# Reshaping a minibinder against a PAAR repeat-containing protein

The starting design is an 85-residue minibinder that lays its second and third helices across loops and strands of its target, a PAAR repeat-containing protein from Burkholderiaceae.

Target sequence: MDRRFILKDDKTTHNGVVLDGIVGSSFDGRPLAYLGAPVSCHTCNTQGIIVSDGSPHTMSVMGKQVALENDLCQCKCEPLPKLVASQTMGSLTA

Starting design: SKKEVELMIKLAKIIIKILRLLRPSKAKEKDIEKFISKLQEFIEELEKNKNPSEEVRLKQLKKLKDHAGGLYIMIEAVKHDEANN

Backbone model:
Amino acid sequence: MDRRFILKDDKTTHNGVVLDGIVGSSFDGRPLAYLGAPVSCHTCNTQGIIVSDGSPHTMSVMGKQVALENDLCQCKCEPLPKLVASQTMGSLTA
Amino acid sequence: SKKEVELMIKLAKIIIKILRLLRPSKAKEKDIEKFISKLQEFIEELEKNKNPSEEVRLKQLKKLKDHAGGLYIMIEAVKHDEANN
Repeated sequence: MDRRFILKDDKTTHNGVVLDGIVGSSFDGRPLAYLGAPVSCHTCNTQGIIVSDGSPHTMSVMGKQVALENDLCQCKCEPLPKLVASQTMGSLTA
Repeated sequence: SKKEVELMIKLAKIIIKILRLLRPSKAKEKDIEKFISKLQEFIEELEKNKNPSEEVRLKQLKKLKDHAGGLYIMIEAVKHDEANN
């Protein structure tokens, strides 16, 4: 199953925004997001972080585990928002 | 300078050659071709403006750096898929 990479400025299912990425990587001028990256959540008005959807995350870039589509924003929403990929050029078989 | 832009074109063409040497799964072939198309558009832009202003040349160089970052990601993604087959 292929899961697309998440980038800085990608959205969540709840209109959250990924706020950071890995410097030195990029698609379309936006760096890869990573597990632990901050996410603004505009539905619950908190800043969360990207956490794994429960599957293994075995690809690392510059010491950070890359974030994948459908990973979760750990914030105060129930259920937790899912990350939505914007780019169509890169994925990982996970 | 014009020599600097010509070097950027050569590097972008090398990135395309490396991408074509990757042995992705059939599902990833489409992703690779989309990235190659963006590199080809970038090369066309460079060829149309071989004597740019200093500001434009720095922007061209930043775009090349961004494309090199994309190549890195693609190499790591292909390696990861092979290790997990």

On binder helix 2, Lys28, Asp31 and Lys34 hydrogen-bond to target Thr93, Ser91 and Thr88 respectively, while Lys38 pairs with target Asp28. On binder helix 3, Ile73 nestles among target Phe5, Phe27 and Leu32, and His80 hydrogen-bonds to target Thr58.

All structures and outcomes here are computed, and only experiments could confirm them. Each round is compared with the reference, the best design so far. Residues belong to the binder unless marked as the target's.

## K34H/D66T

What happens when each of these helices gives up a charge? The modelled interaction gets weaker. Lys34 bonds to target Thr88 and leans on target Met89, a reach histidine may lack, while Asp66 only grazes the target. The variant cannot be placed reliably, so the cause stays uncertain.

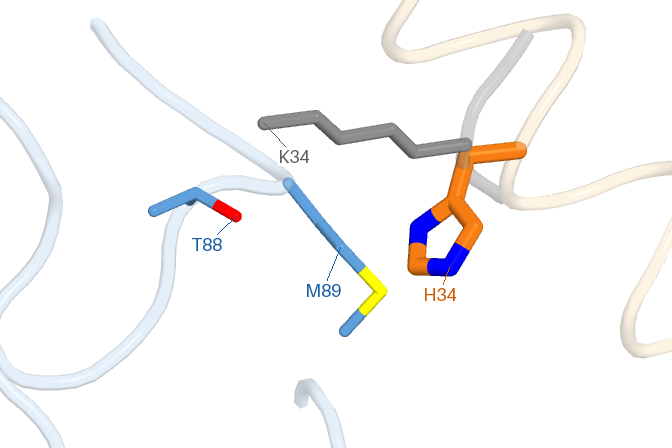
K34H near target Thr88 and Met89, with the old side chain gray, the new one orange and target residues blue. Each close-up shows one of several predicted models, with close polar atoms joined by dashes; some don't hold up in repeat predictions, and the text doesn't count them.

## K28N/M74A

How do two shorter side chains fare? The modelled interface deteriorates sharply, leaving no dependable arrangement. Asparagine may fall short of Lys28's partner, target Thr93, and alanine probably leaves a gap where Met74 meets target Phe27 and Met89.

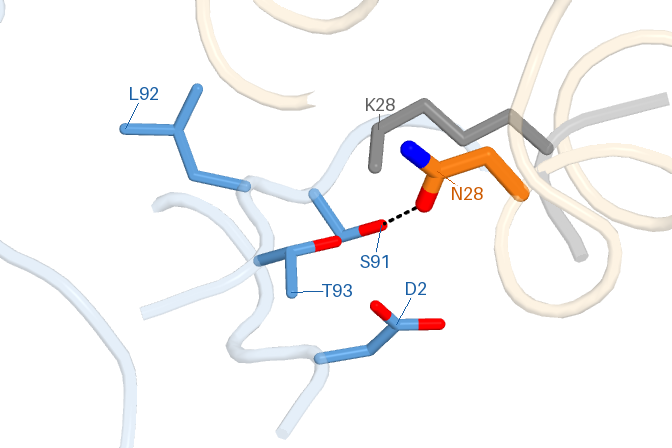
K28N beside target Asp2, Ser91, Leu92 and Thr93.

## K28Y/E76G

What about tyrosine in helix 2 and glycine in helix 3? The pair is predicted to be very damaging. It puts at risk Lys28's hydrogen bond and Glu76's contact with target Met59, and flexible glycine may also loosen the helix.

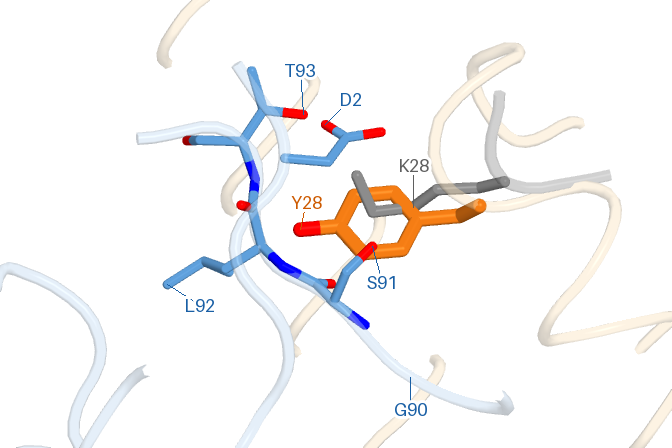
K28Y overlaid on the reference pose, near target Ser91 and Thr93.

## D66Q/M74I/E76W/H80M

Suppose helix 3 becomes more hydrophobic: what follows? This is computed to be highly unfavorable, with no clear binding geometry. Methionine cannot reproduce His80's hydrogen bond to target Thr58, and tryptophan may crowd target Met59, though any of the four mutations could contribute.

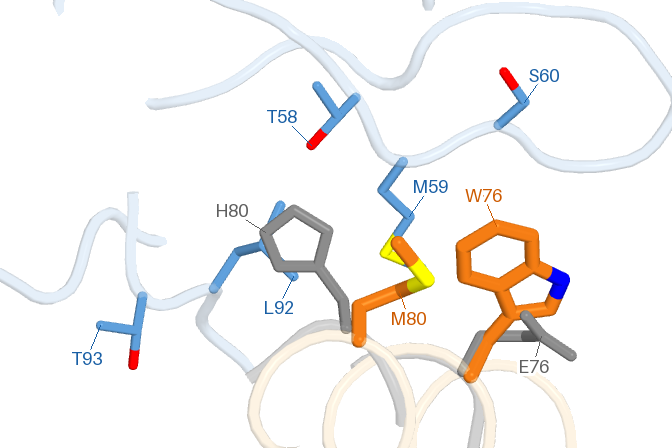
H80M and E76W overlaid on the reference pose, near target Thr58, Met59 and Leu92.

## A77W/H80L

How do tryptophan and leucine suit the end of helix 3? The modelled interaction gets much weaker. Little Ala77 already touches target Phe5, so a large ring may not fit, and leucine has no polar group to offer target Thr58.

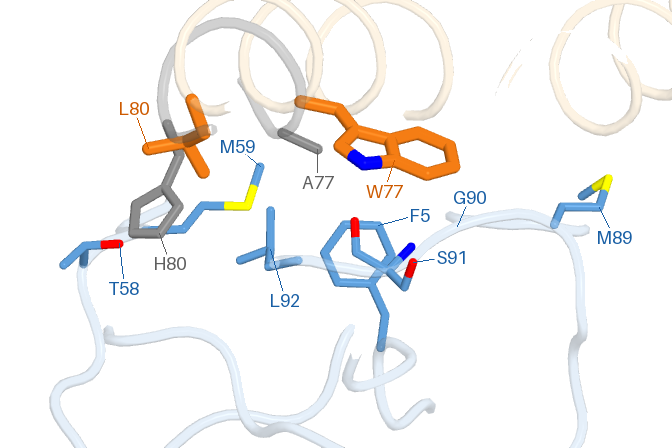
H80L and A77W beside target Phe5, Thr58 and Met59.

## K28Q

What does glutamine alone do at position 28? The modelled interface improves, and K28Q enters the reference. Where lysine bonds to target Thr93, glutamine bonds to the backbone of target Ser91, plausibly because its amide suits an exposed stretch of strand. Elsewhere, Asp81 gains contact with target Leu92.

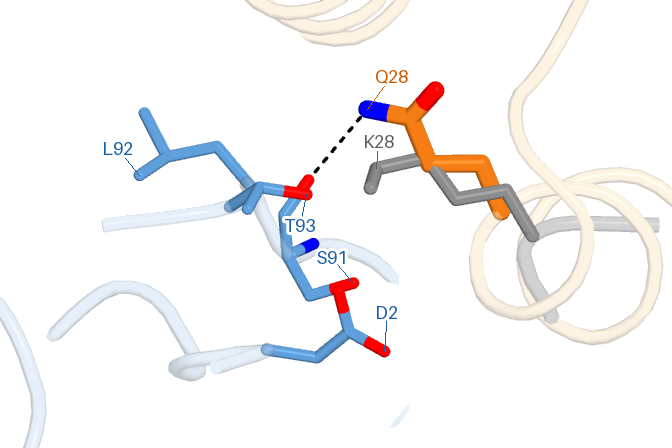
K28Q beside target Ser91, Leu92 and Thr93.

## Q28Y/D31V/H80Q/D81N

What if four hydrogen-bonding residues change together? The result is predicted to be severely damaging, and its placement is unresolved. Valine cannot keep Asp31's salt bridge to target Arg4 or its side-chain bonding to target Ser91. The other mutations may disturb bonds to target Ser91, Thr58 and Thr93.

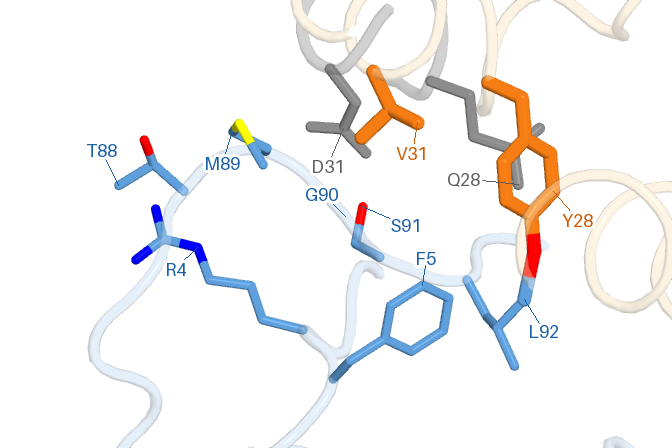
D31V and Q28Y near target Arg4, Met89 and Ser91.

## G70L/I73H

How does the middle of helix 3 respond to leucine and histidine? The modelled interface deteriorates greatly. Gly70 shares a backbone hydrogen bond with target Ser26, a close approach that leucine could obstruct. Polar histidine also seems a poor match for Ile73's largely hydrophobic surroundings.

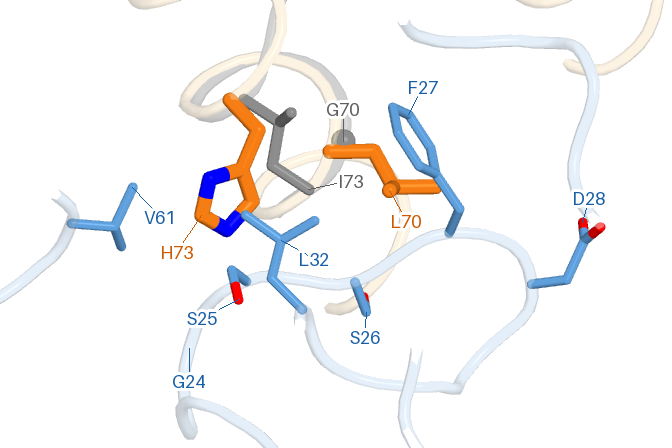
I73H and G70L overlaid on the reference pose, near target Ser26, Phe27 and Leu32.

## D31E/K38R/D66Y/Y72F

What comes of three conservative mutations and a new tyrosine? Together they are computed to be very unfavorable, and no trustworthy pose emerges. Asp31 and Lys38 form salt bridges with target Arg4 and Asp28, and keeping a charge need not keep that geometry. Tyr66 might also crowd target Ser26, while position 72, beside target Val61, loses only a hydroxyl.

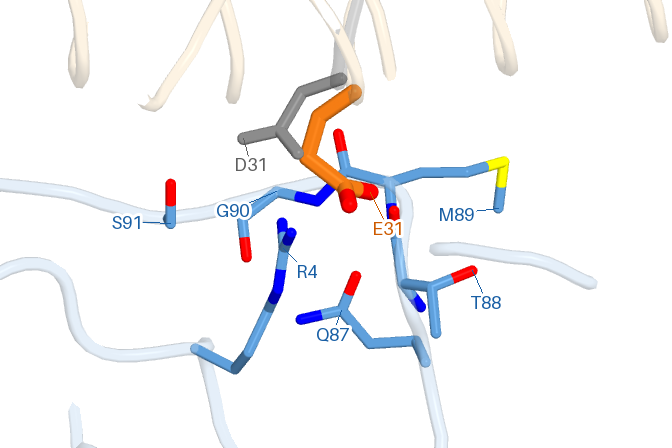
D31E overlaid on the reference pose, near target Arg4, Met89 and Ser91.

## Q28I/I73V/E76V/H80M

And with nonpolar replacements at these four sites? The modelled interaction becomes far weaker. The side chains bonding to target Ser91 and Thr58 both disappear, and valine probably fills Ile73's niche less fully. Glu76 has only a glancing contact with target Met59 to lose.

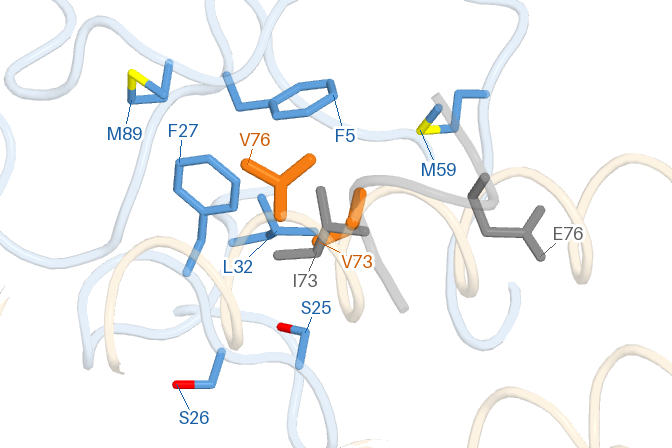
I73V and E76V near target Phe5, Phe27, Leu32 and Met59.

## E76N

Does the charge at position 76 matter? Its removal is predicted to be tolerated, with about the same outcome, so the reference keeps Glu76. Asparagine rests against target Met59, which glutamate only brushes, but the added contact brings no evident benefit.

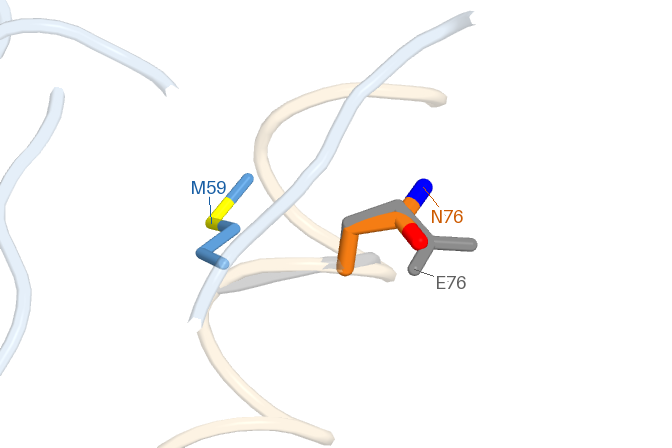
E76N beside target Met59.

## Q28I/K38N/G70L/I73H

How does G70L/I73H behave alongside two helix 2 mutations? The combination is computed to be strongly unfavorable, without a settled pose. Beyond the possible crowding at target Ser26, it removes Gln28's bonding amide and the positive charge facing target Asp28.

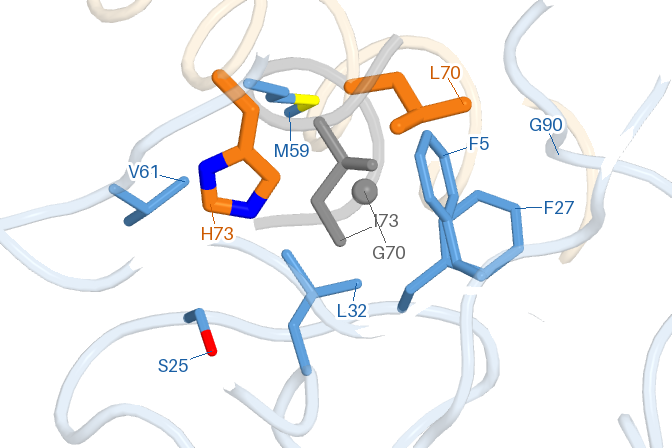
I73H and G70L near target Phe5, Ser25, Phe27 and Leu32.

## E76D/A77K

What does a shorter acid next to a new lysine bring? The modelled interface deteriorates markedly. Lysine puts a long, charged chain where alanine meets target Phe5. Since position 76 accepts asparagine, A77K is the likelier cause, although it is not tested alone.

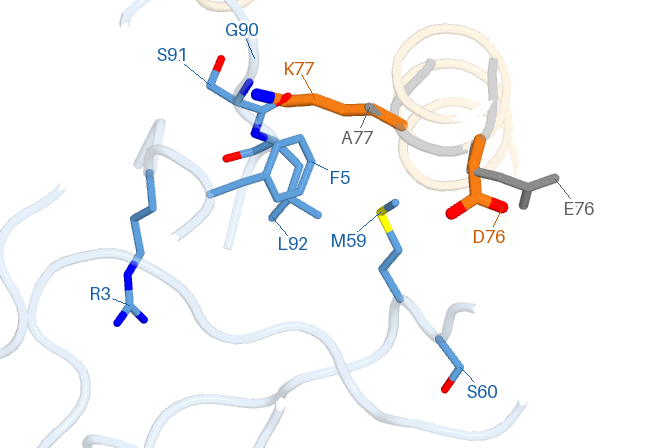
A77K and E76D overlaid on the reference pose, near target Phe5 and Met59.

## D31N/H80D

What if helix 2 loses an aspartate and helix 3 gains one? The modelled interaction gets much stronger, and both mutations join K28Q in the reference.

Asn31 still touches target Met89 and bonds to target Ser91, but gives up the salt bridge to target Arg4 and the bond to that serine's backbone. Asp80 keeps a bond to target Thr58, leaves target Leu92 and adds a bond to the backbone of target Met59. A short carboxylate is a good acceptor for a backbone NH, which may help here.

Tyr72, Glu76 and Ala77 gain contacts with target Met62, Val61 and Met59 respectively, while Asp81 loses its hold on target Leu92 and Thr93. Helix 3 seems to settle against the target's Thr58–Met62 loop, but neither mutation can take sole credit.

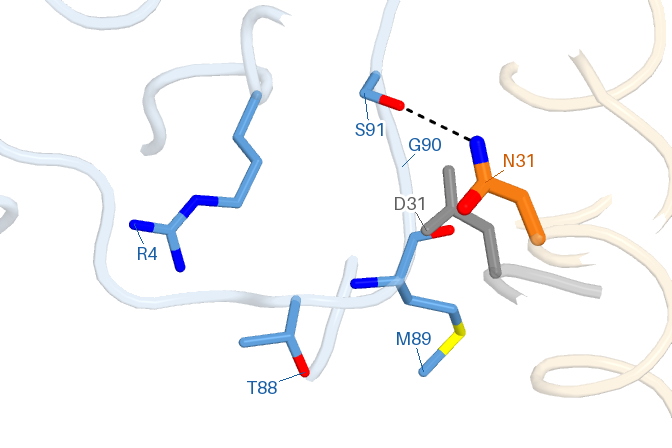
D31N beside target Arg4, Met89 and Ser91.

## M74Y

How does an aromatic ring serve at position 74? It is predicted to be highly damaging. Met74 lies against target Phe27 and Met89, whereas tyrosine meets target Met59 and the binder shifts. Gln28 and Asn31 lose their bonds to target Ser91, Asn31 moves to target Leu92 and Thr93, and Lys34 pairs with target Asp2. The rigid ring apparently cannot fit where flexible methionine does.

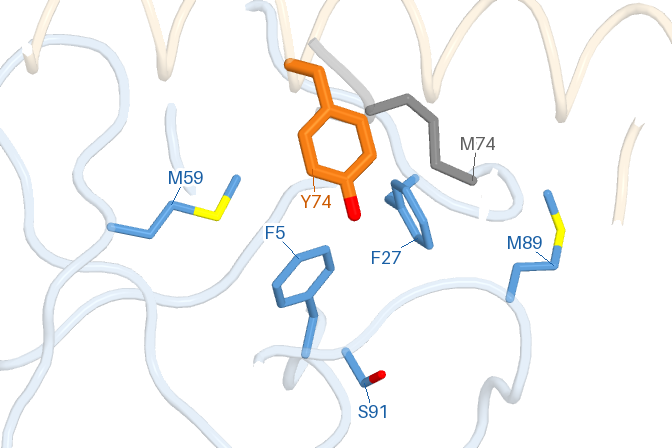
M74Y among target Phe27, Met59 and Met89.

## K2V/N31H/F35Y/M74Y

What happens when that tyrosine has company? The modelled interaction is again far weaker, now with no reliable placement. M74Y may suffice to explain it, although F35Y also adds a hydroxyl near target Phe27 and Met89. Lys2, on helix 1, has no lasting target contact, and the effect of N31H cannot be separated out.

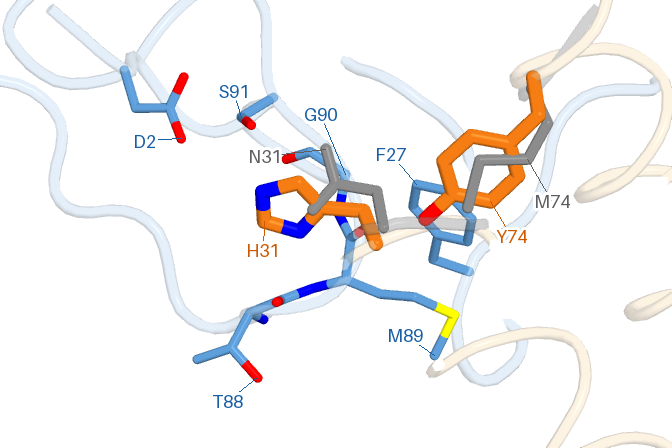
N31H and M74Y overlaid on the reference pose, near target Phe27, Met89 and Ser91.

## K26P/N31H/K62A/Y72L

And N31H with a different set of partners? This set is predicted to be advantageous, and all four mutations pass into the reference. His31 retains the bond to target Ser91, adds one to the backbone of target Met89 and touches target Gly90. Its ring offers both polar atoms and a flat surface, which may suit this loop.

Leu72 stays against target Gly24 and Val61 while trading target Met62 for target Ser25, and Met74 loses contact with target Met89. Positions 26 and 62 make no persistent target contact before or after, yet could act indirectly, so the gain belongs to the group.

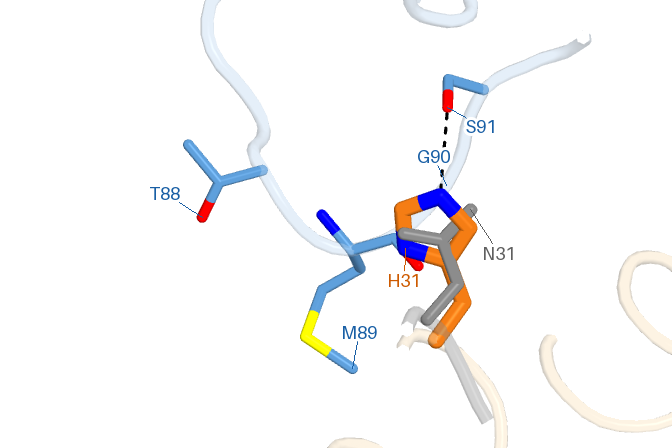
N31H beside target Thr88, Met89, Gly90 and Ser91.

## D81E

Does a longer acid near the end of helix 3 make a difference? The modelled interface is essentially unchanged, and the reference retains Asp81. Neither side chain engages the target consistently at this stage, which probably explains the indifference.

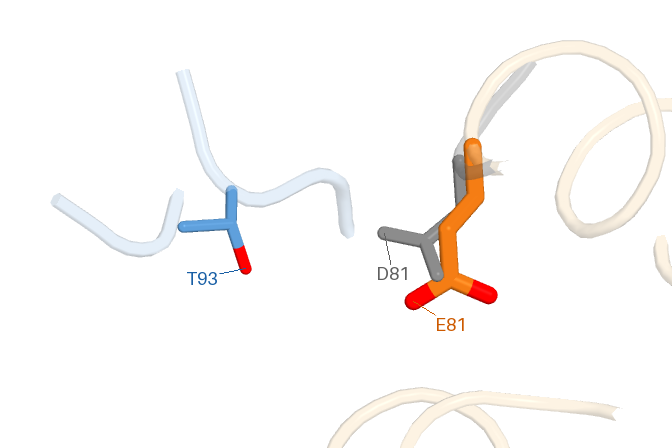
D81E near target Thr93.

## H31E/D66Q

What do glutamate at 31 and glutamine at 66 achieve? They are computed to be very unfavorable, leaving the pose uncertain. Glutamate replaces the ring lying along target Met89 and Gly90. Asp66, despite the nearby like charge of target Asp28, now bonds to target Ser26 and the backbone of target Asp28 and Gly29. Glutamine removes that repulsion but may be too long to preserve the network.

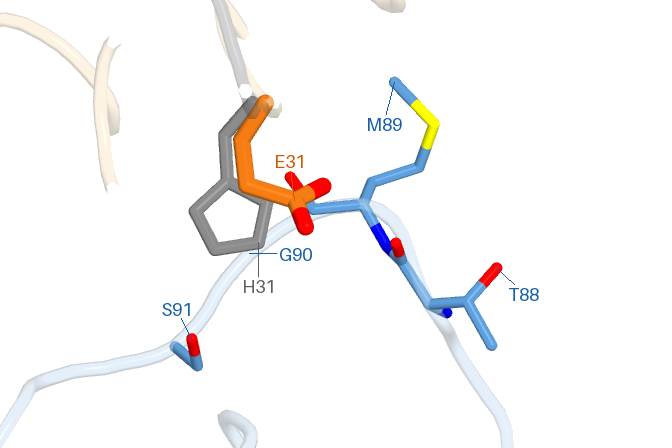
H31E overlaid on the reference pose, near target Met89, Gly90 and Ser91.

## What this target wants from a binder

The best design is the reference from round 17, carrying K26P/K28Q/D31H/K62A/Y72L/H80D. Its modelled interaction is much stronger than the starting design's, and its interface is predicted with confidence.

Final design: SKKEVELMIKLAKIIIKILRLLRPSPAQEKHIEKFISKLQEFIEELEKNKNPSEEVRLKQLAKLKDHAGGLLIMIEAVKDDEANN

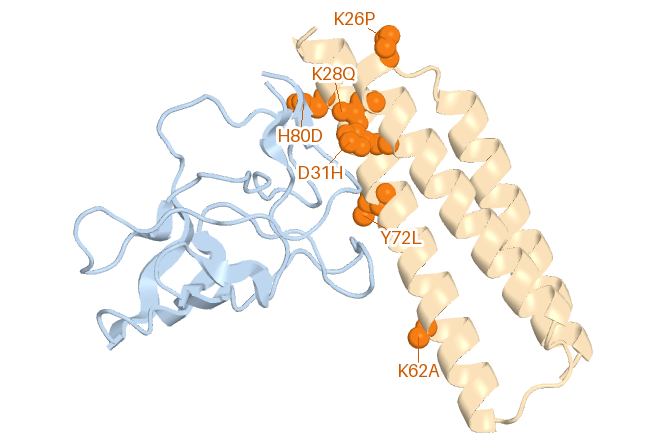
The final complex, with the target pale blue, the binder pale orange and side chains that differ from the start as orange spheres.

The predictions favor a closely fitted hydrophobic center on helix 3: Ile73 among target Phe5, Phe27 and Leu32, flexible Met74 against target Phe27, and Leu72 beside target Val61. Small residues appear to allow this approach, with Gly69 and Gly70 bonding to the backbone of target Ser26 and Ala77 meeting target Met59.

Around that center, they favor polar side chains that reach the target's backbone: Gln28 at target Ser91, His31 at target Met89, Lys34 at target Thr88, Asp66 at target Asp28 and Gly29, and Asp80 at target Met59. Lys38 supplies a positive partner for target Asp28, while positions 76 and 81 tolerate the mild polar mutations tried singly.

The clearest thing to avoid is tyrosine at 74. The predictions also discourage bulk at 70 or 77, replacing Ile73, glutamate at 31 and nonpolar residues at 28 or 80, though those lessons rest on mutations made in combination.